Scientist: The target is a TlpA family protein disulfide reductase from Hymenobacter: MKGSVGPAFMVKTYRGDSVSTAPMQGKAMVLFFWSATLDDAPAYSKKSDLASFAAMNALYRKYSQSVDFLGFPFDESATIRRHLQAHPLSFPQADDNKLSGNKHMALTQNTTPYVIFINTQGRVVKIMSGGLTTEKRTIQVYSPIIKACIENSPYSE

The starting minibinder is: MTEEQKEEFKELLDILKNSKSPTDRQLMYILIQAALHQGIVDDEELKKEGKKLLKEYEEEMKQ

Predicted complex (target, then binder):
């Protein structure tokens, strides 16, 4: 077991950097899929989406030692950069060059924000589709899921 | 599943099985699991193939 390392989960970020994670190496993972089309959305939608950003930043601050977070934005790089300048996320953001997330979203018909929670064995524990309106509610709902991922315990519901 | 959804899922399976990018394969492992977890893959042949390929990937990663 020592010295044995499986493939890292590596992505190129929108800034050109490479980031690696190793969820099968003892860390849980949260994948956060989002869209930068907020400027065209109704005000209530924008407020809800920004609350999700705030919640994800707070959860990252709390759990980053035990959980890798990775964002997957769905827009052109210039749009992503502009949006993140106004509304930063504190964890890495993938530059989706292969459109794999887009294919998954089309298949599942989920809406952003779309979050996949993965335990330390690489198993999906829970999927959340659509925002939860406020930062507080999002943290309240996501925290027990993240804890289950860290502990590799069952999560029902 | 529509025929379009079946083709999209088959595409994800192909990436998991055949891509030379370890990162793409790992992402597909997660995304195929997510699709199965959500219950949207209701075609029994595709569901069986998906579960088989996920198991094969897991065994490969143990080495």
């Amino acid at each position: 077991m020592k010295g044995s390392v499986g493939p890292a989960f590596m992505v190129k970020t929108y800034r050109g950097d490479s980031v690696s994670t190793a969820p099968m190496q003892g860390k849980a993972m949260v994948l956060f899929f989002w869209s930068a089309t907020l400027d065209d959305a109704p005000a209530y939608s924008k407020k809800s989406d920004l609350a999700s950003f705030a919640a994800m930043n707070a959860l990252y601050r709390k759990y980053s030692q035990s959980v890798d977070f990775l964002g997957f934005p769905f827009d052109e790089s210039a749009t992503i950069r502009r949006h993140l300048q106004a509304h930063p996320l504190s964890f890495p953001q993938a530059d989706d060059n292969k459109l794999s997330g887009n294919k998954h979203m089309a298949l599942t018909q989920n809406t952003t924000p779309y979050v996949i929670f993965i335990n330390t064995q690489g198993r999906v524990v829970k999927i959340m589709s659509g925002g939860l309106t406020t930062e507080k509610r999002t943290i309240q709902v996501y925290s027990p899921i993240i804890k289950a991922c860290i502990e590799n315990s069952p999560y029902s519901e | 599943m529509t025929e379009e959804q079946k083709e999209e899922f088959k595409e994800l399976l192909d990436i998991l099985k055949n891509s030379k990018s370890p990162t793409d394969r790992q992402l597909m492992y997660i995304l195929i699991q997510a699709a199965l977890h959500q219950g949207i893959v209701d075609d029994e042949e595709l569901k069986k193939e998906g579960k088989k390929l996920l198991k094969e990937y897991e065994e490969e990663m143990k080495q």

Where do they meet?

Colleague: The binder's second helix lies across a hydrophobic patch that includes target Phe9, Leu31, Phe72, Ile116 and Ile127. Its first helix flanks target Lys103 and Leu107, and its third reaches target Arg123. All structures and binding outcomes here are computed, not measured. Each trial makes replacements in the template, meaning the best binder so far.

Scientist: Is Leu12Val/Asp24Asn something I'd regret ordering?

Colleague: Probably; predicted binding gets worse. Val12 still touches target Lys103, and position 24 has no steady contact either way. Binder Leu31 loses its backbone hydrogen bond to target His104, but neither replacement can be singled out.

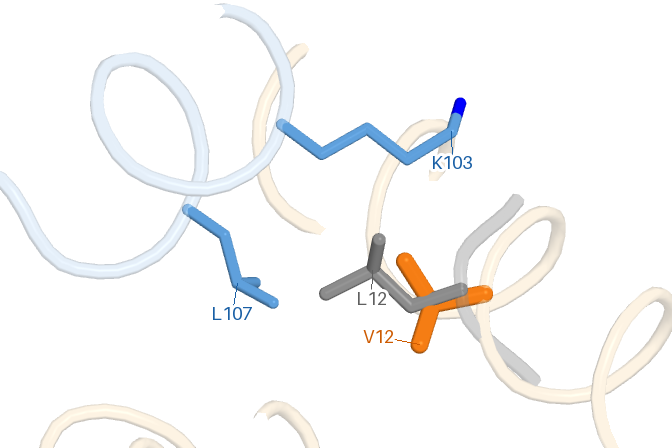
Leu12Val near target Lys103 and Leu107, with the old side chain gray, the new one orange and target residues blue. Only one of the repeated predictions is pictured each time, with dashes for its possible hydrogen bonds; the discussion ignores those that don't recur across predictions.

Scientist: Tighter or looser binding after Gln38Tyr?

Colleague: Far looser, the predictions say. Gln38 hydrogen-bonds to target Asn110 and Tyr114. Tyrosine keeps the Asn110 bond but loses Tyr114 and the contact with target Thr108. Its ring probably fits poorly where a slim amide bridges polar partners.

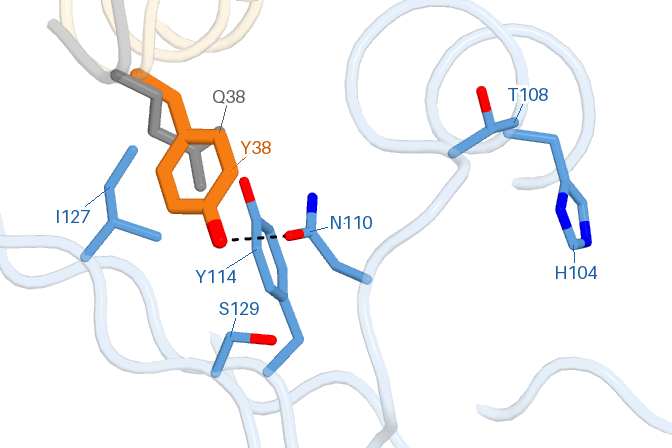
Gln38Tyr among target Thr108, Asn110, Tyr114 and Ile127.

Scientist: Is complex formation favoured or disfavoured by Gln5Glu/Met28Asp?

Colleague: Disfavoured, as modelled. Glu5 trades a backbone hydrogen bond and contact with target Leu107 for a bond to target Gln109. Short, charged Asp28 gives up methionine's contact with target Ser100 and only grazes Lys103. Either could be responsible.

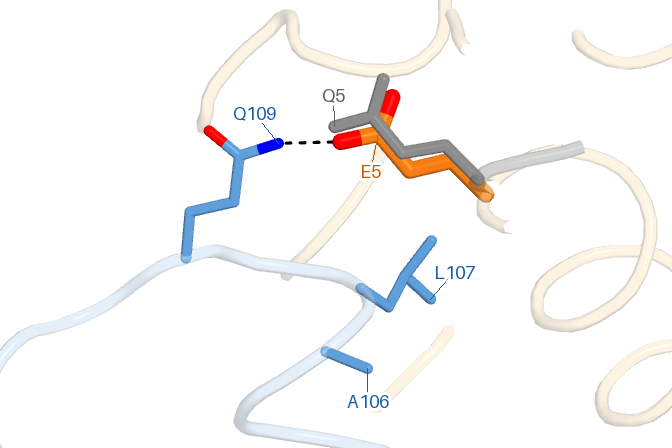
Gln5Glu beside target Ala106, Leu107 and Gln109.

Scientist: Does the Thr23Leu variant bind more tightly than the template?

Colleague: No, it's predicted to bind less tightly. Threonine hydrogen-bonds to the backbone of target Met10. Leucine leans against target Phe9 and Met10 but has no hydroxyl, which this exposed backbone seems to prefer.

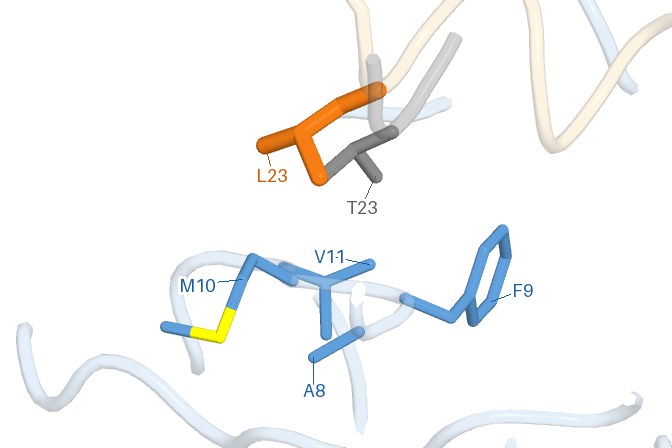
Thr23Leu beside target Phe9 and Met10.

Scientist: What would you expect from Ala34Arg?

Colleague: Expect much weaker binding. Ala34 sits against target Ile127, and with arginine the binder has no reliable placement. There is probably no room for a long, charged side chain here.

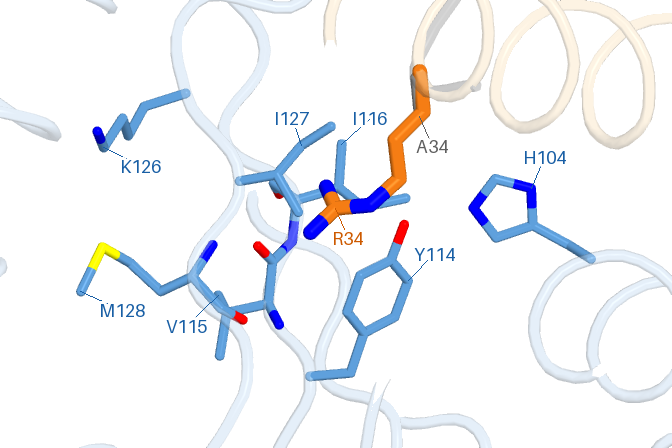
Ala34Arg laid onto the earlier design's pose, near target Tyr114, Ile116 and Ile127.

Scientist: Would I regret ordering Glu58Leu?

Colleague: Probably; computed binding worsens. Glu58, in the third helix, forms a salt bridge with target Arg123. Leucine finds no lasting partner, suggesting that the charge matters.

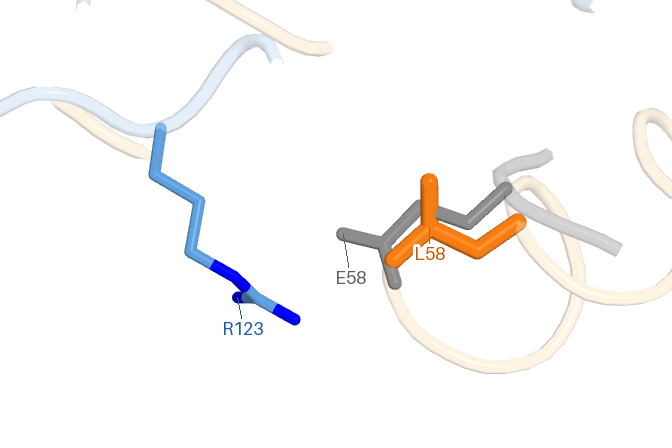
Glu58Leu near target Arg123.

Scientist: Tighter or looser after Gln26Met/Ile30Ser?

Colleague: Looser, by prediction. Met26 still touches target Phe9 but loses glutamine's hydrogen bond to its backbone. Ile30 nestles among target Phe9, Leu31, Ile116 and Ile118, while serine hardly reaches the patch. That plausibly leaves a gap, though both replacements may contribute.

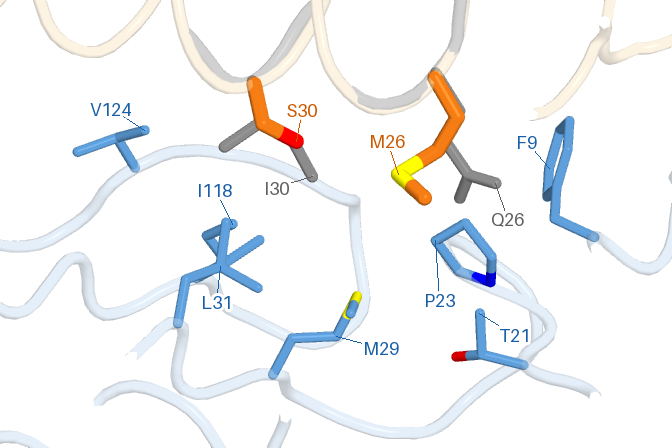
Gln26Met/Ile30Ser by target Phe9, Pro23, Leu31 and Ile118.

Scientist: Does Gln5Glu/Leu27Val favour or disfavour the complex?

Colleague: It's strongly disfavoured in the model. Glu5 again leaves target Leu107 for Gln109. Leu27 spans target Phe9 and Phe72, whereas shorter valine reaches only Phe9. Poorer hydrophobic filling may hurt, but neither replacement is tried alone.

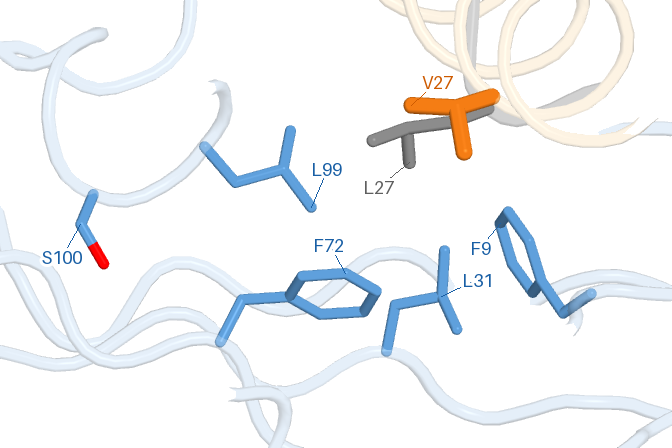
Leu27Val near target Phe9 and Phe72.

Scientist: Does the His37Trp variant bind more tightly than the template?

Colleague: No, about as tightly, as predicted. Tryptophan keeps histidine's contacts with target Val124 and Ile127 and adds Lys126. The position seems to have room for bulk without rewarding it.

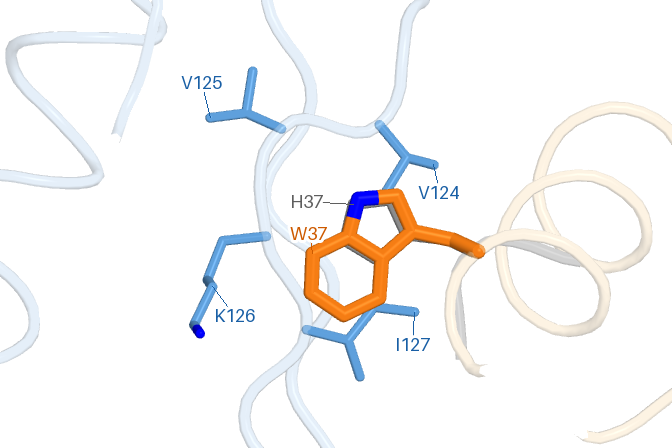
His37Trp over target Val124, Lys126 and Ile127.

Scientist: What would you expect from Leu31Gln?

Colleague: Expect weaker binding. Binder Leu31 rests against target Ser100 and His104, with a backbone hydrogen bond to the latter. Glutamine loses these and only brushes target Phe33, Gly101, Tyr114 and Ile116. A polar amide probably suits this partly greasy recess poorly.

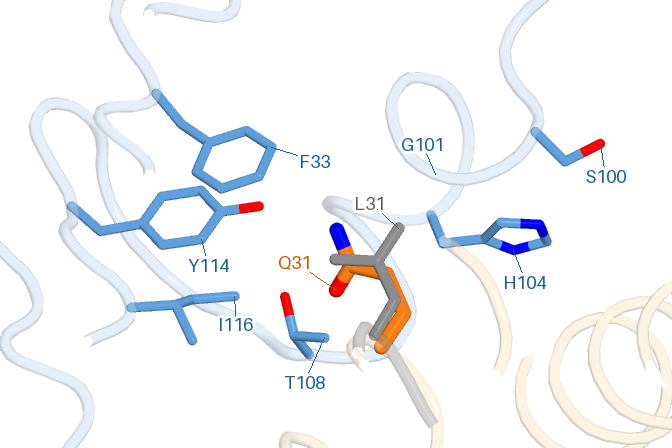
Leu31Gln among target Phe33, Ser100, His104 and Ile116.

Scientist: Is Glu8Gln an order I'd regret?

Colleague: Not really; predicted binding is about unchanged. Glu8 only skims target Lys103 and Leu107, so its charge probably contributes little. Gln8 settles against Leu107 without an evident benefit.

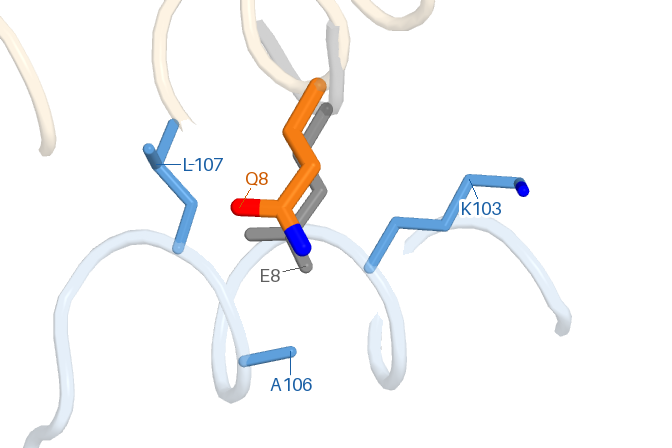
Glu8Gln near target Lys103 and Leu107.

Scientist: Tighter or looser with Thr23Ser?

Colleague: Tighter in the prediction, so it becomes the template. Serine keeps the hydrogen bond to target Met10's backbone, adds one to target Ala8's, and touches target Phe9. Dropping the methyl may let the hydroxyl approach more closely. Binder Glu4 and Gln5 also gain contact with target Ala106.

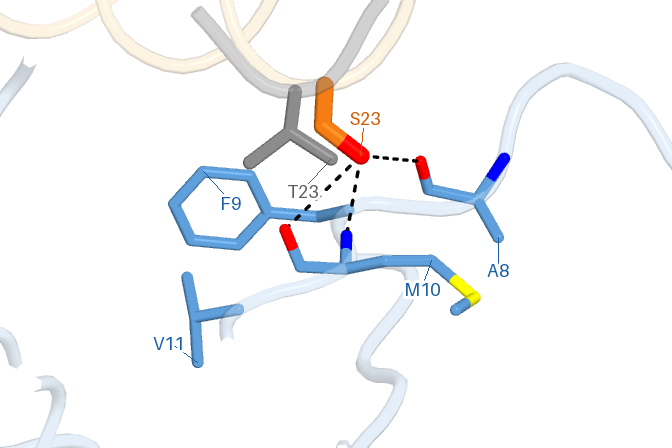
Thr23Ser beside target Ala8, Phe9 and Met10.

Scientist: Is the complex favoured or disfavoured by Leu12Asn/Gln33Glu?

Colleague: Strongly disfavoured, with no dependable arrangement predicted. In the template, Leu12 touches target Leu107, and Gln33 hydrogen-bonds to the backbones of target Gly122 and Val124. Asparagine removes hydrophobic surface, and glutamate cannot donate hydrogen bonds to backbone carbonyls. Either might explain it.

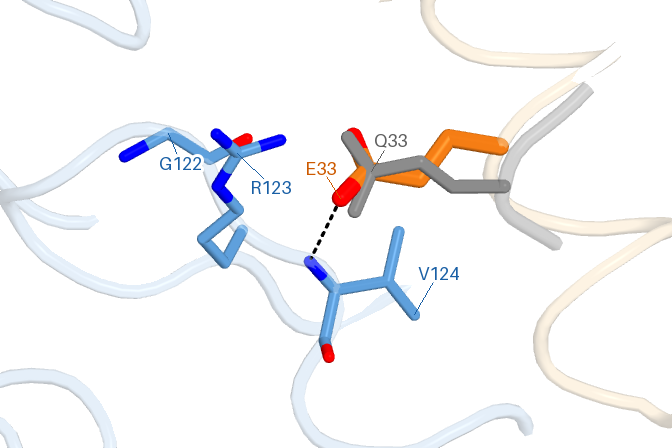
Gln33Glu beside target Gly122, Arg123 and Val124.

Scientist: Does the His37Val variant bind more tightly than the template?

Colleague: No, modelled binding is about equal. Valine covers target Val124 and Ile127 as histidine does, so a ring appears unnecessary. The template keeps His37.

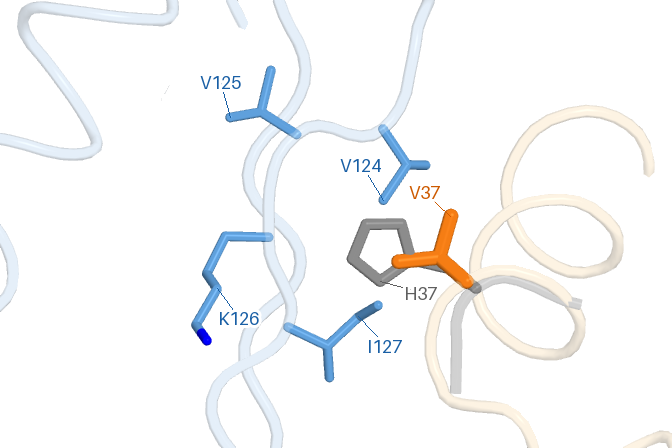
His37Val over target Val124 and Ile127.

Scientist: What would you expect from Gln26Trp?

Colleague: Expect stronger binding; this is the new template. Glutamine hydrogen-bonds to target Phe9's backbone and touches target Pro23 and Met24. Tryptophan gives up that bond but lies against target Phe9, Met29 and Leu31. Its broad ring probably buries enough hydrophobic surface to outweigh the loss.

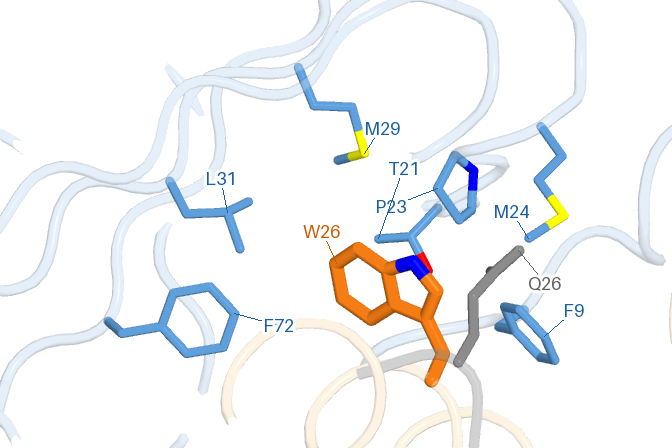
Gln26Trp among target Phe9, Pro23, Met29 and Leu31.

Scientist: Would I regret ordering Glu8Phe/Glu11Phe?

Colleague: Probably; predicted binding drops. In this template, Glu8 hydrogen-bonds to the backbones of target Ala106 and Leu107. Phe8 touches both residues but cannot make those bonds. Phe11 loses glutamate's contact with target His104 and merely grazes target Lys98 and Lys103. This lysine-bearing edge may prefer polar partners.

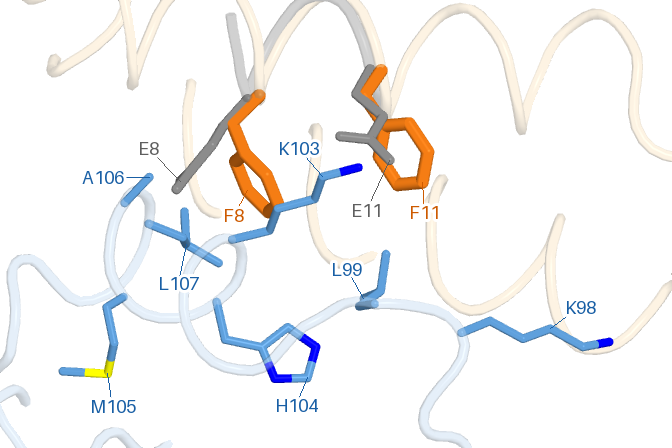
Glu8Phe/Glu11Phe near target Lys98, Lys103, His104, Ala106 and Leu107.

Scientist: Tighter or looser after Ile15Leu?

Colleague: Neither, really, as computed. Ile15 scarcely reaches target Ser100, and leucine makes no steady contact, so little seems to be at stake.

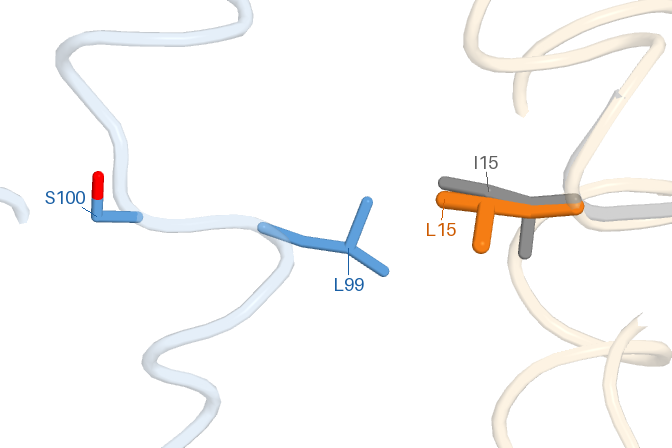
Ile15Leu near target Leu99 and Ser100.

Scientist: Is complex formation favoured or disfavoured by Trp26Val/Met61Gln?

Colleague: Disfavoured in the model, and the binder shifts position. Val26 touches target Pro7, Phe9 and Pro23 but misses Met29 and Leu31, which tryptophan reaches. Gln61 exchanges target Gly6 and Met24 for Pro7. Losing the ring is a plausible cause, though it isn't isolated here.

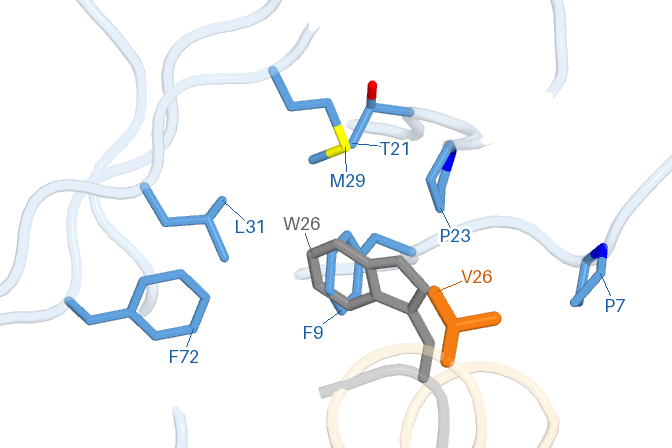
Trp26Val among target Pro7, Phe9, Pro23, Met29 and Leu31.

Scientist: Does the Glu8Asp/Glu58Asp variant bind more tightly than the template?

Colleague: Yes, it's predicted to, and both replacements are kept. Asp8 trades the backbone bonds to target Ala106 and Leu107 for a salt bridge with target Lys103, which binder Glu11 also regains. Asp58 preserves the bridge to target Arg123. Better charge pairing may explain the gain, but neither replacement earns sole credit.

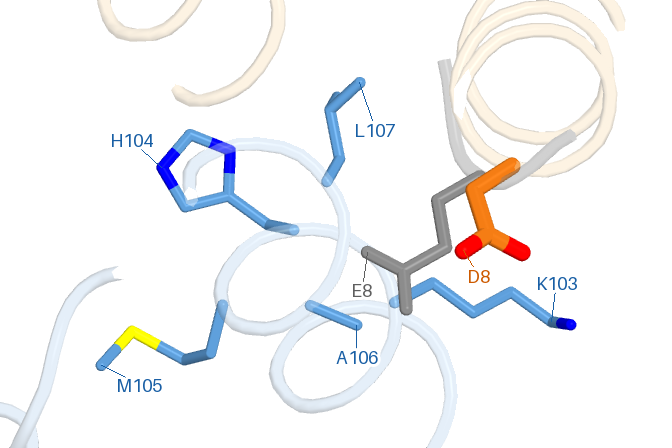
Glu8Asp near target Lys103, Ala106 and Leu107.

Scientist: Which design is best overall?

Colleague: The one carrying Glu8Asp/Thr23Ser/Gln26Trp/Glu58Asp. It has a confidently modelled interface and is predicted to bind far better than the start: MTEEQKEDFKELLDILKNSKSPSDRWLMYILIQAALHQGIVDDEELKKEGKKLLKEYDEEMKQ

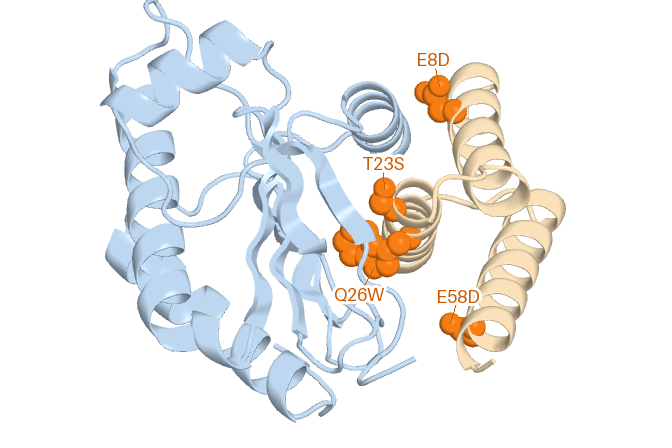
The final complex, with the target pale blue, the binder pale orange and side chains that differ from the start as orange spheres.

Scientist: So what does this target want from a binder?

Colleague: The predictions favour a hydrophobic face on the second helix: a large aromatic at 26 over target Phe9, Met29 and Leu31, leucine at 31, and a small residue at 34. Leu27 and Ile30 look worth keeping, though they change only in paired trials.

Around that face, they favour Gln38 bridging target Asn110 and Tyr114, and probably Gln33 against the target backbone. Serine is preferred at 23, although its hydrogen bonds don't persist in the final model. An acid at 58 suits target Arg123, and acids at 8 and 11 appear to suit target Lys103. Positions 15 and 37 tolerate the replacements tried.

What they disfavour is a long, charged residue at 34, a bulky ring at 38, a polar amide at 31, and leucine in place of the hydroxyl at 23 or the acid at 58.